# Residue swaps in a minibinder against a phage head-tail adaptor

The target is a phage head-tail adaptor.

Target sequence: MRLKRNRLKTYSHRSAISKKDNEGNSYIEYGLPSSFEAEVWPAGGKLQAEMYGQRVNHIQNCRINAGYEVMADEKGRVSYRIGYTTIQEGDGICVYVPGEQEPDYRIVAIRPYRYLTLEVERI

Starting minibinder sequence: MESEEERKKREEVERQRRSLIRVMEKFARQLKEYGKEEEIDEKTVKQMFKVIEKYYELYKKALQ

The two are predicted to dock like this:
């Protein structure tokens, strides 16, 4: 499926940054927003319904209208660079909220097709 | 008995091996599981191999 210009909208990505509180508990802070153009549509169909079960009702597909590069950090965790932004599983996506706000979706899977396709789950 | 230097080397080798395996396992899964609807892009596959080579060189260096 090819991306169509009239289905593209601007969304924001915010990196998930793992931190610890004074008691040693882990929590997530989100970095500064970075904008990208993408097509977003509800997850569905037989394969996604089988994969996610009832959670599929909270999953969106997000196909990014840009080229990407495959990267990995020093621990072998894979990420994808789009422009100046690095995207990986666990990061936040602001779908129905402004980029300045806490993300309303989290990346749970990334499909490295011709266009990078994210599967994002409502938080 | 393992010296402090031998322990540090063994731990570094283990760390580098785990990172290499992690990268290889992630790419293998993507080629196996995520390509069902659409094939993974050829440019991406080439980049995956370049990343693997980078981690192989790091592992090889740790063995020295």
């Amino acid at each position: 499926m090819r991306l169509k210009r009239n289905r593209l909208k601007t969304y924001s990505h915010r990196s998930a940054i793992s931190k610890k509180d004074n008691e040693g508990n882990s929590y997530i802070e989100y970095g500064l927003p970075s904008s990208f153009e993408a097509e977003v549509w509800p997850a569905g169909g037989k394969l996604q319904a089988e994969m996610y079960g009832q959670r599929v009702n909270h999953i969106q597909n997000c196909r990014i209208n840009a080229g990407y590069e495959v990267m990995a950090d020093e621990k072998g965790r894979v990420s994808y660079r789009i422009g100046y932004t690095t995207i990986q599983e666990g990061d936040g996506i602001c779908v129905y909220v402004p980029g300045e706000q806490e993300p309303d979706y989290r990346i749970v899977a990334i499909r490295p097709y011709r266009y990078l396709t994210l599967e994002v789950e409502r938080i | 008995m393992e010296s402090e230097e031998e322990r540090k080397k063994r731990e570094e080798v283990e760390r580098q091996r785990r990172s290499l395996i992690r990268v290889m396992e992630k790419f293998a899964r993507q080629l196996k599981e995520y390509g069902k609807e659409e094939e993974i892009d050829e440019k991406t596959v080439k980049q995956m191999f370049k990343v693997i080579e980078k981690y192989y060189e790091l592992y090889k260096k740790a063995l020295q």

All structures and changes in binding described here come from calculation, not experiment.

## The first helix and its neighbors

Trial 1 makes K36E and E37D at the end of the binder's first helix, where Lys36 has no lasting partner and Glu37 touches target Leu47. Computed binding goes up, and the variant becomes the incumbent, the design on which further swaps are made. Neither new residue holds a steady contact, but binder Gly35 gains a backbone hydrogen bond to target Tyr113 and binder Met48 meets target Pro112, so the benefit may be indirect.

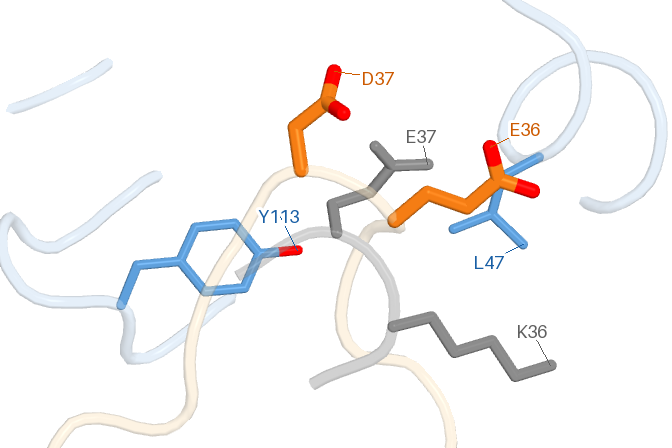
E37D and K36E with target Leu47 and Tyr113; in close-ups, old side chains are gray, new ones orange and target residues blue. In every panel, a dashed line is a polar contact in that particular model; the text follows the consensus of the predictions, so the two can differ.

Trial 2 combines F27S and E33Y. Binder Phe27 rests against target Val70 and Val78, while Glu33 forms a salt bridge with target Arg111. The pair is strongly disfavored by the calculation. The binder can no longer be placed reliably, plausibly because it gives up both a hydrophobic anchor and a charge pair.

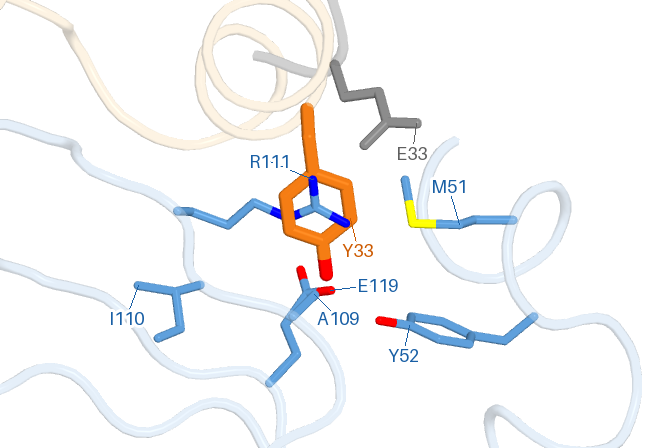
E33Y, overlaid on the earlier pose, with target Met51, Tyr52, Ala109, Ile110, Arg111 and Glu119.

Trial 3 pairs G35I with T44V in the second helix. The Gly35 backbone bonds to target Tyr113; Thr44 hydrogen-bonds to target Tyr68 and touches both it and Pro112. The modelled interaction gets much weaker. No dependable arrangement emerges, and either the lost hydroxyl or a branched residue in place of flexible glycine could be responsible.

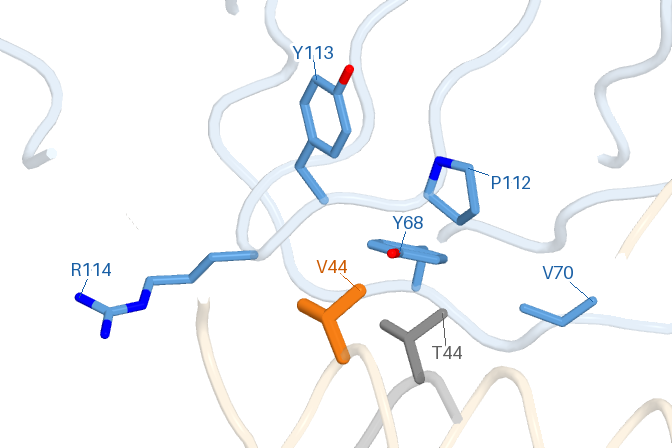
T44V with target Tyr68, Val70, Pro112, Tyr113 and Arg114.

## Along target residues 70 to 78

Trial 4 introduces S19L and V23T in the first helix. Ser19 hydrogen-bonds to the backbone of target Glu74 and Lys75, and Val23 lies against target Gly76. These swaps are predicted to weaken binding greatly. The binder's position becomes uncertain; leucine may be too large here, or threonine too polar for the close approach to target Gly76.

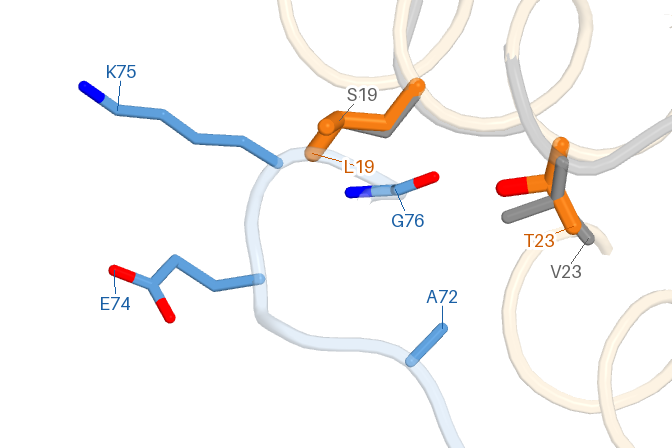
S19L and V23T, overlaid on the earlier pose, with target Ala72, Glu74, Lys75 and Gly76.

Trial 5 makes K26R and Y34H. Lys26 touches target Val78 and pairs with target Glu89, while Tyr34 bonds to the backbone of target Pro112 and leans on the adjacent Tyr113. Computed binding goes down. Arg26 keeps both of lysine's contacts, whereas His34 retains only the one with target Tyr113. Binder Ile40 and Asp41 gain contacts as Gln30, Met48 and Val51 lose some, suggesting a less favorable seating.

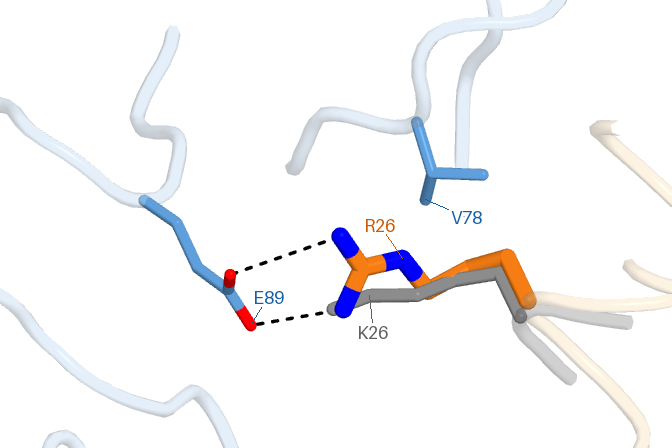
K26R with target Val78 and Glu89.

Trial 6, S19Y with T44Y, replaces the small hydroxyl residues that bond to the target's Glu74–Lys75 backbone and Tyr68. The combination is predicted to destabilize the complex. Both positions lose their hydrogen bonds, with Tyr19 lying against target Lys75 and Tyr44 against target Val70 and Pro112. Binder Phe27 leaves its two valine partners and Gln30 loses its bond to target Tyr80, so the added bulk may displace the first helix.

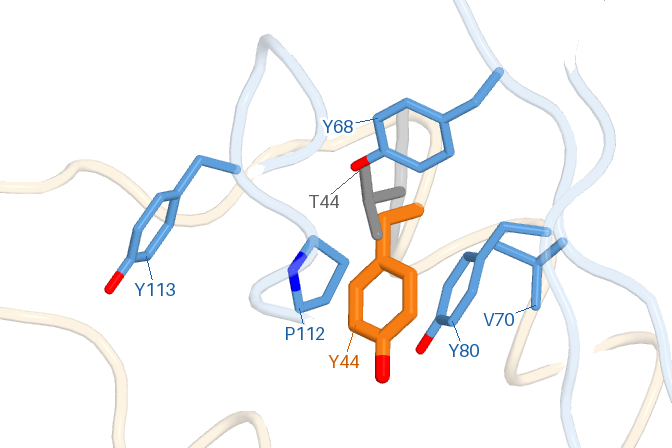
T44Y with target Tyr68, Val70, Tyr80, Pro112 and Tyr113.

Trial 7 makes S19A and Y34M, at residues that hydrogen-bond to the target backbone at Glu74–Lys75 and Pro112, respectively. The calculation favors this variant, which becomes the incumbent. Ala19 still touches target Lys75 and Met34 target Tyr113, without those bonds. Both new residues suit helices, which may help, though their contributions cannot be separated.

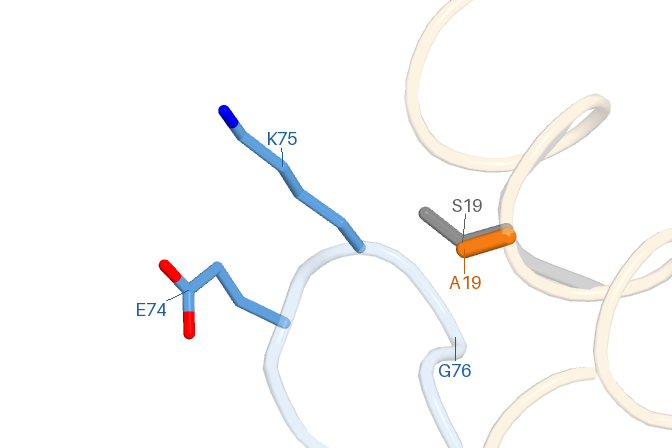
S19A with target Glu74, Lys75 and Gly76.

## The second helix

Trial 8 introduces V51M and Y55L. Val51 contacts target Val70, while Tyr55 sits against target Ala72 and bonds to the backbone there and at Asp73. Computed binding drops sharply. No reliable complex is available to inspect, but methionine may crowd target Val70, or leucine may fit poorly where tyrosine was.

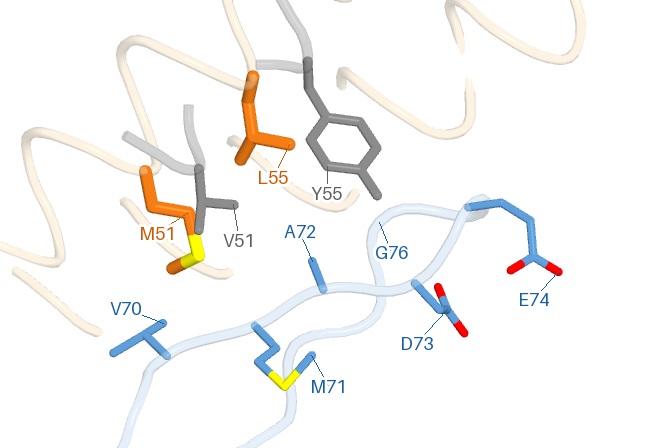
Y55L and V51M, overlaid on the earlier pose, with target Val70, Met71, Ala72, Asp73, Glu74 and Gly76.

Trial 9 is the single swap Q47Y. Gln47 lies along target Glu69 and Val70 and hydrogen-bonds to the latter's backbone. The swap is predicted to destabilize the complex severely, leaving the binding geometry unresolved. A slender amide can pair with the exposed edge of a strand, which a rigid ring probably cannot do in the same space.

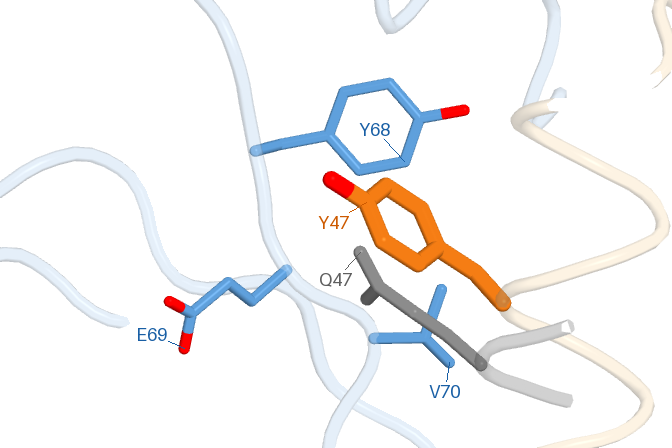
Q47Y with target Tyr68, Glu69 and Val70.

Trial 10 couples Q47Y, at that same strand contact, with E38F in the binder's loop, where Glu38 touches target Tyr113. The modelled interaction again gets far weaker. The binder finds no clear placement, and Q47Y alone could account for that, so little is learned about Phe38.

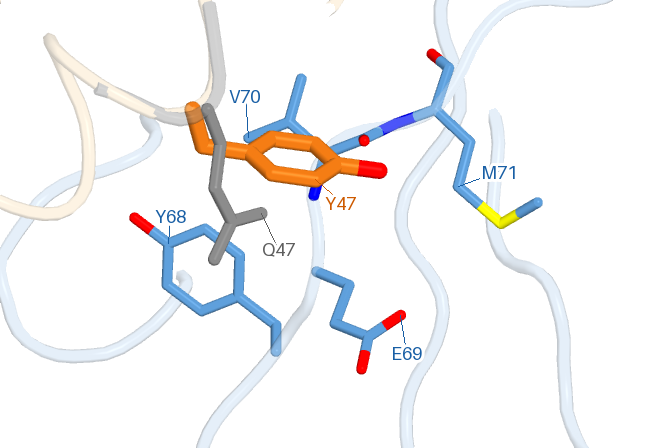
Q47Y, overlaid on the earlier pose, with target Tyr68, Glu69, Val70 and Met71.

Trial 11 makes E38V and T44L, changing residues that meet target Tyr113 and target Tyr68 and Pro112, respectively. The calculation heavily disfavors the pair and yields no trustworthy arrangement. Leucine cannot supply threonine's hydrogen bond, a possible cause shared with trial 3, although Val38 may contribute.

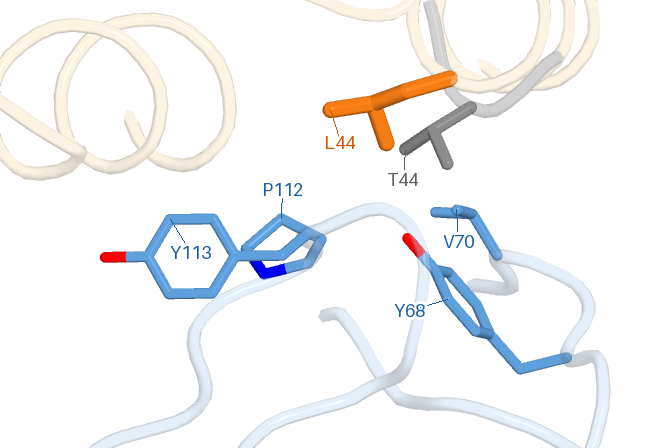
T44L with target Tyr68, Val70, Pro112 and Tyr113.

## Around target Lys75, Arg77 and Glu89

Trial 12 makes R22W alone in the first helix. Arg22 bonds to the backbone of target Lys75 and stretches along target Gly76 and Arg77, despite the latter's like charge. Binding is predicted to weaken greatly. Trp22 only grazes target Lys75 and Gly76, and contacts shift around target Pro112 and Tyr113. Arginine's reach and flexibility apparently outweigh any repulsion.

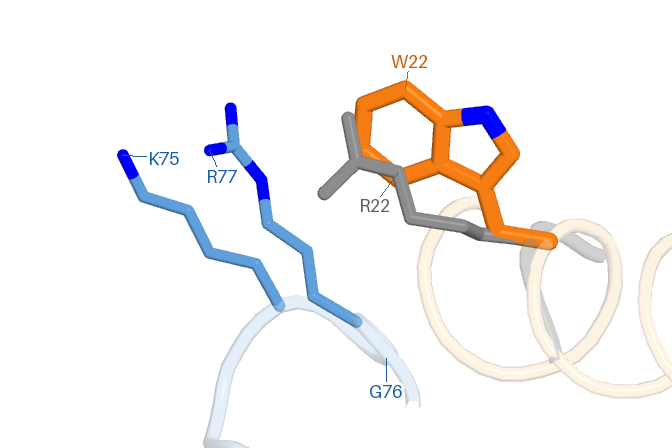
R22W with target Lys75, Gly76 and Arg77.

Trial 13 combines A19N and T44D. Ala19 touches target Lys75, and Thr44 sits against target Tyr68 and Pro112. Computed binding falls steeply, and the binder's placement is uncertain. Burying a carboxylate beside those rings could be costly, as could enlarging position 19.

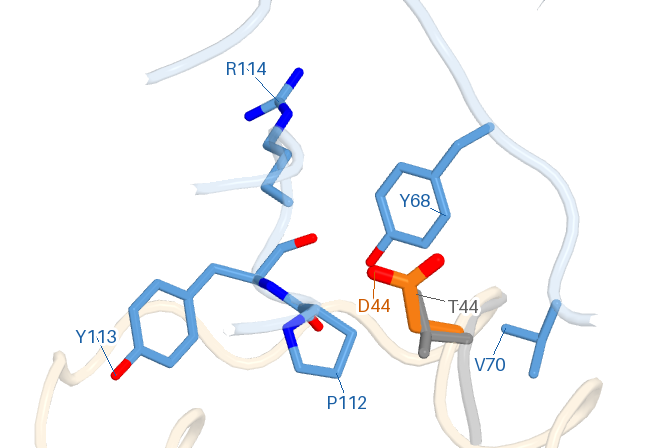
T44D, overlaid on the earlier pose, with target Tyr68, Val70, Pro112, Tyr113 and Arg114.

Trial 14 joins K26Q, at the salt bridge to target Glu89, with Q47Y, at the backbone bond to target Val70. The variant is strongly disfavored by the calculation and has no well-defined bound position. Because Q47Y has this effect by itself, the cost of removing lysine's charge remains unknown.

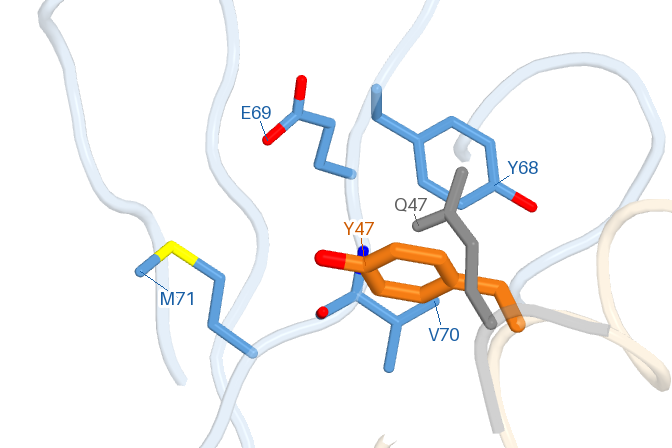
Q47Y, overlaid on the earlier pose, beside target Tyr68, Glu69, Val70 and Met71.

## The binder's loop and flanking helices

Trial 15 makes E39Q at a loop residue with no persistent target contact. The swap is predicted to strengthen binding and enters the incumbent. Gln39 now rests against target Tyr113, as does binder Asp37, which also hydrogen-bonds to it, while Met34 reaches target Pro112. Binder Glu38, Thr44 and Met48 give up some packing. Removing a charge from this acidic stretch may let the loop settle differently around the tyrosine.

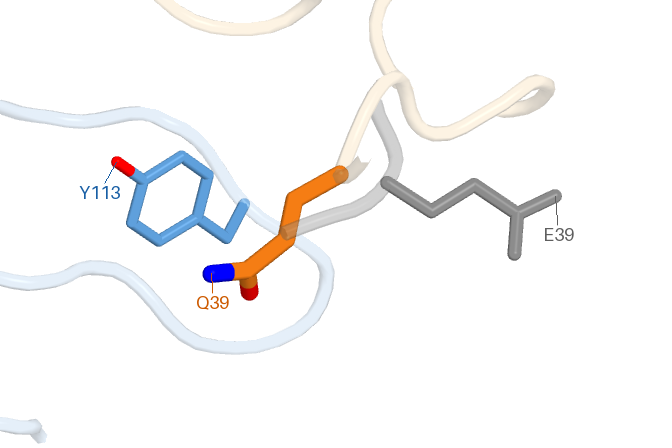
E39Q with target Tyr113.

Trial 16 introduces Y55A and L58K in the second helix. Tyr55 bonds to the backbone of target Ala72 and Asp73, whereas Leu58 has no regular partner. The modelled interaction gets stronger, and both swaps are carried forward. Neither new residue steadily touches the target, though binder Val51 gains target Met71; the contacts do not fully explain the gain. Tyrosine's dispensability here casts some suspicion on V51M in trial 8.

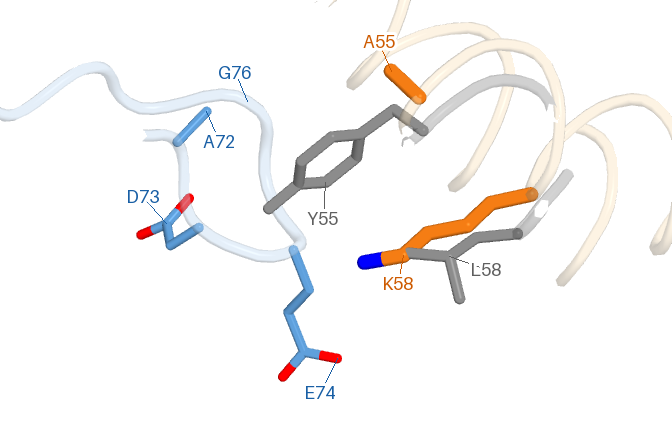
Y55A and L58K with target Ala72, Asp73, Glu74 and Gly76.

Trial 17 makes Q30S and E33N in the first helix. Gln30 hydrogen-bonds to the target's Tyr80 and Ile110 backbone and touches its Pro112, while Glu33 pairs with target Arg111. Computed binding goes down by a wide margin. Ser30 keeps only the proline contact, and Asn33 merely brushes target Arg111 and Tyr113. The shorter side chains probably lack the necessary reach, and asparagine also lacks the charge.

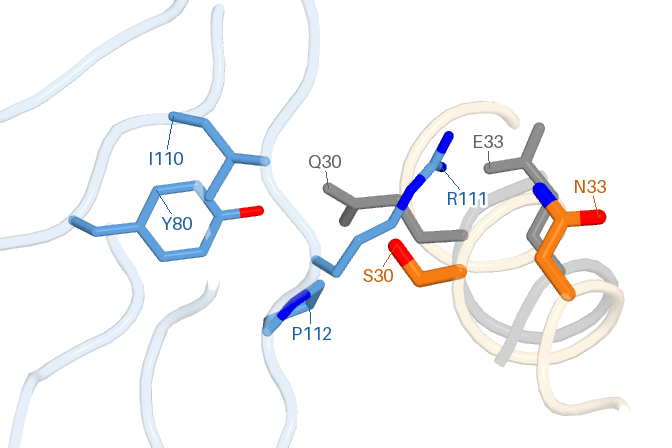
Q30S and E33N with target Tyr80, Ile110, Arg111 and Pro112.

## The whole interface

The best design is the incumbent from trial 16, carrying S19A, Y34M, K36E, E37D, E39Q, Y55A and L58K. Its predicted binding is far stronger than that of the starting design, and its interface is modelled with confidence.

Final sequence: MESEEERKKREEVERQRRALIRVMEKFARQLKEMGEDEQIDEKTVKQMFKVIEKAYEKYKKALQ

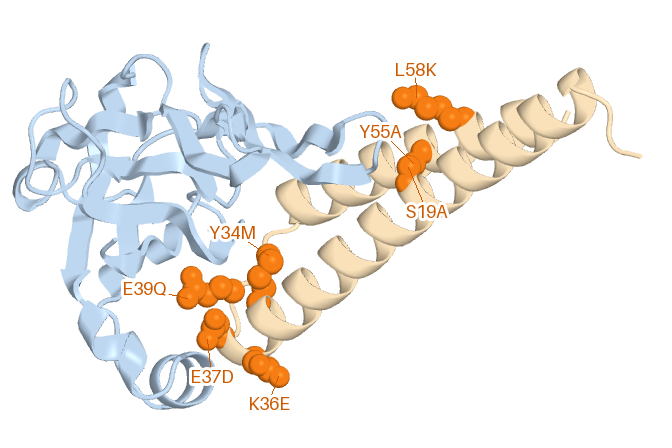
The final complex, with the target pale blue, the binder pale orange and side chains that differ from the start as orange spheres.

The predictions favor a hydrophobic center bordered by well-placed polar groups. Binder Phe27 covers target Val70 and Val78, flanked by compact valines at binder positions 23 and 51. Single swaps support long polar side chains at two binder positions: Gln47, bonded to the target's strand backbone, and Arg22, along target Gly76 and Arg77. Paired swaps suggest, less directly, keeping the small hydroxyl-bearing Thr44 for target Tyr68, the Gln30 amide for target Tyr80 and Ile110, and the charges of Glu33 and Lys26 for target Arg111 and Glu89.

At the binder's edges, the calculation prefers neutral glutamine to glutamate at position 39 and accepts alanine at 19 and 55 and methionine at 34. It disfavors the large aromatics tried at 22 and 47, along with the combinations that replace Thr44 or shorten the side chains at 27, 30 and 33.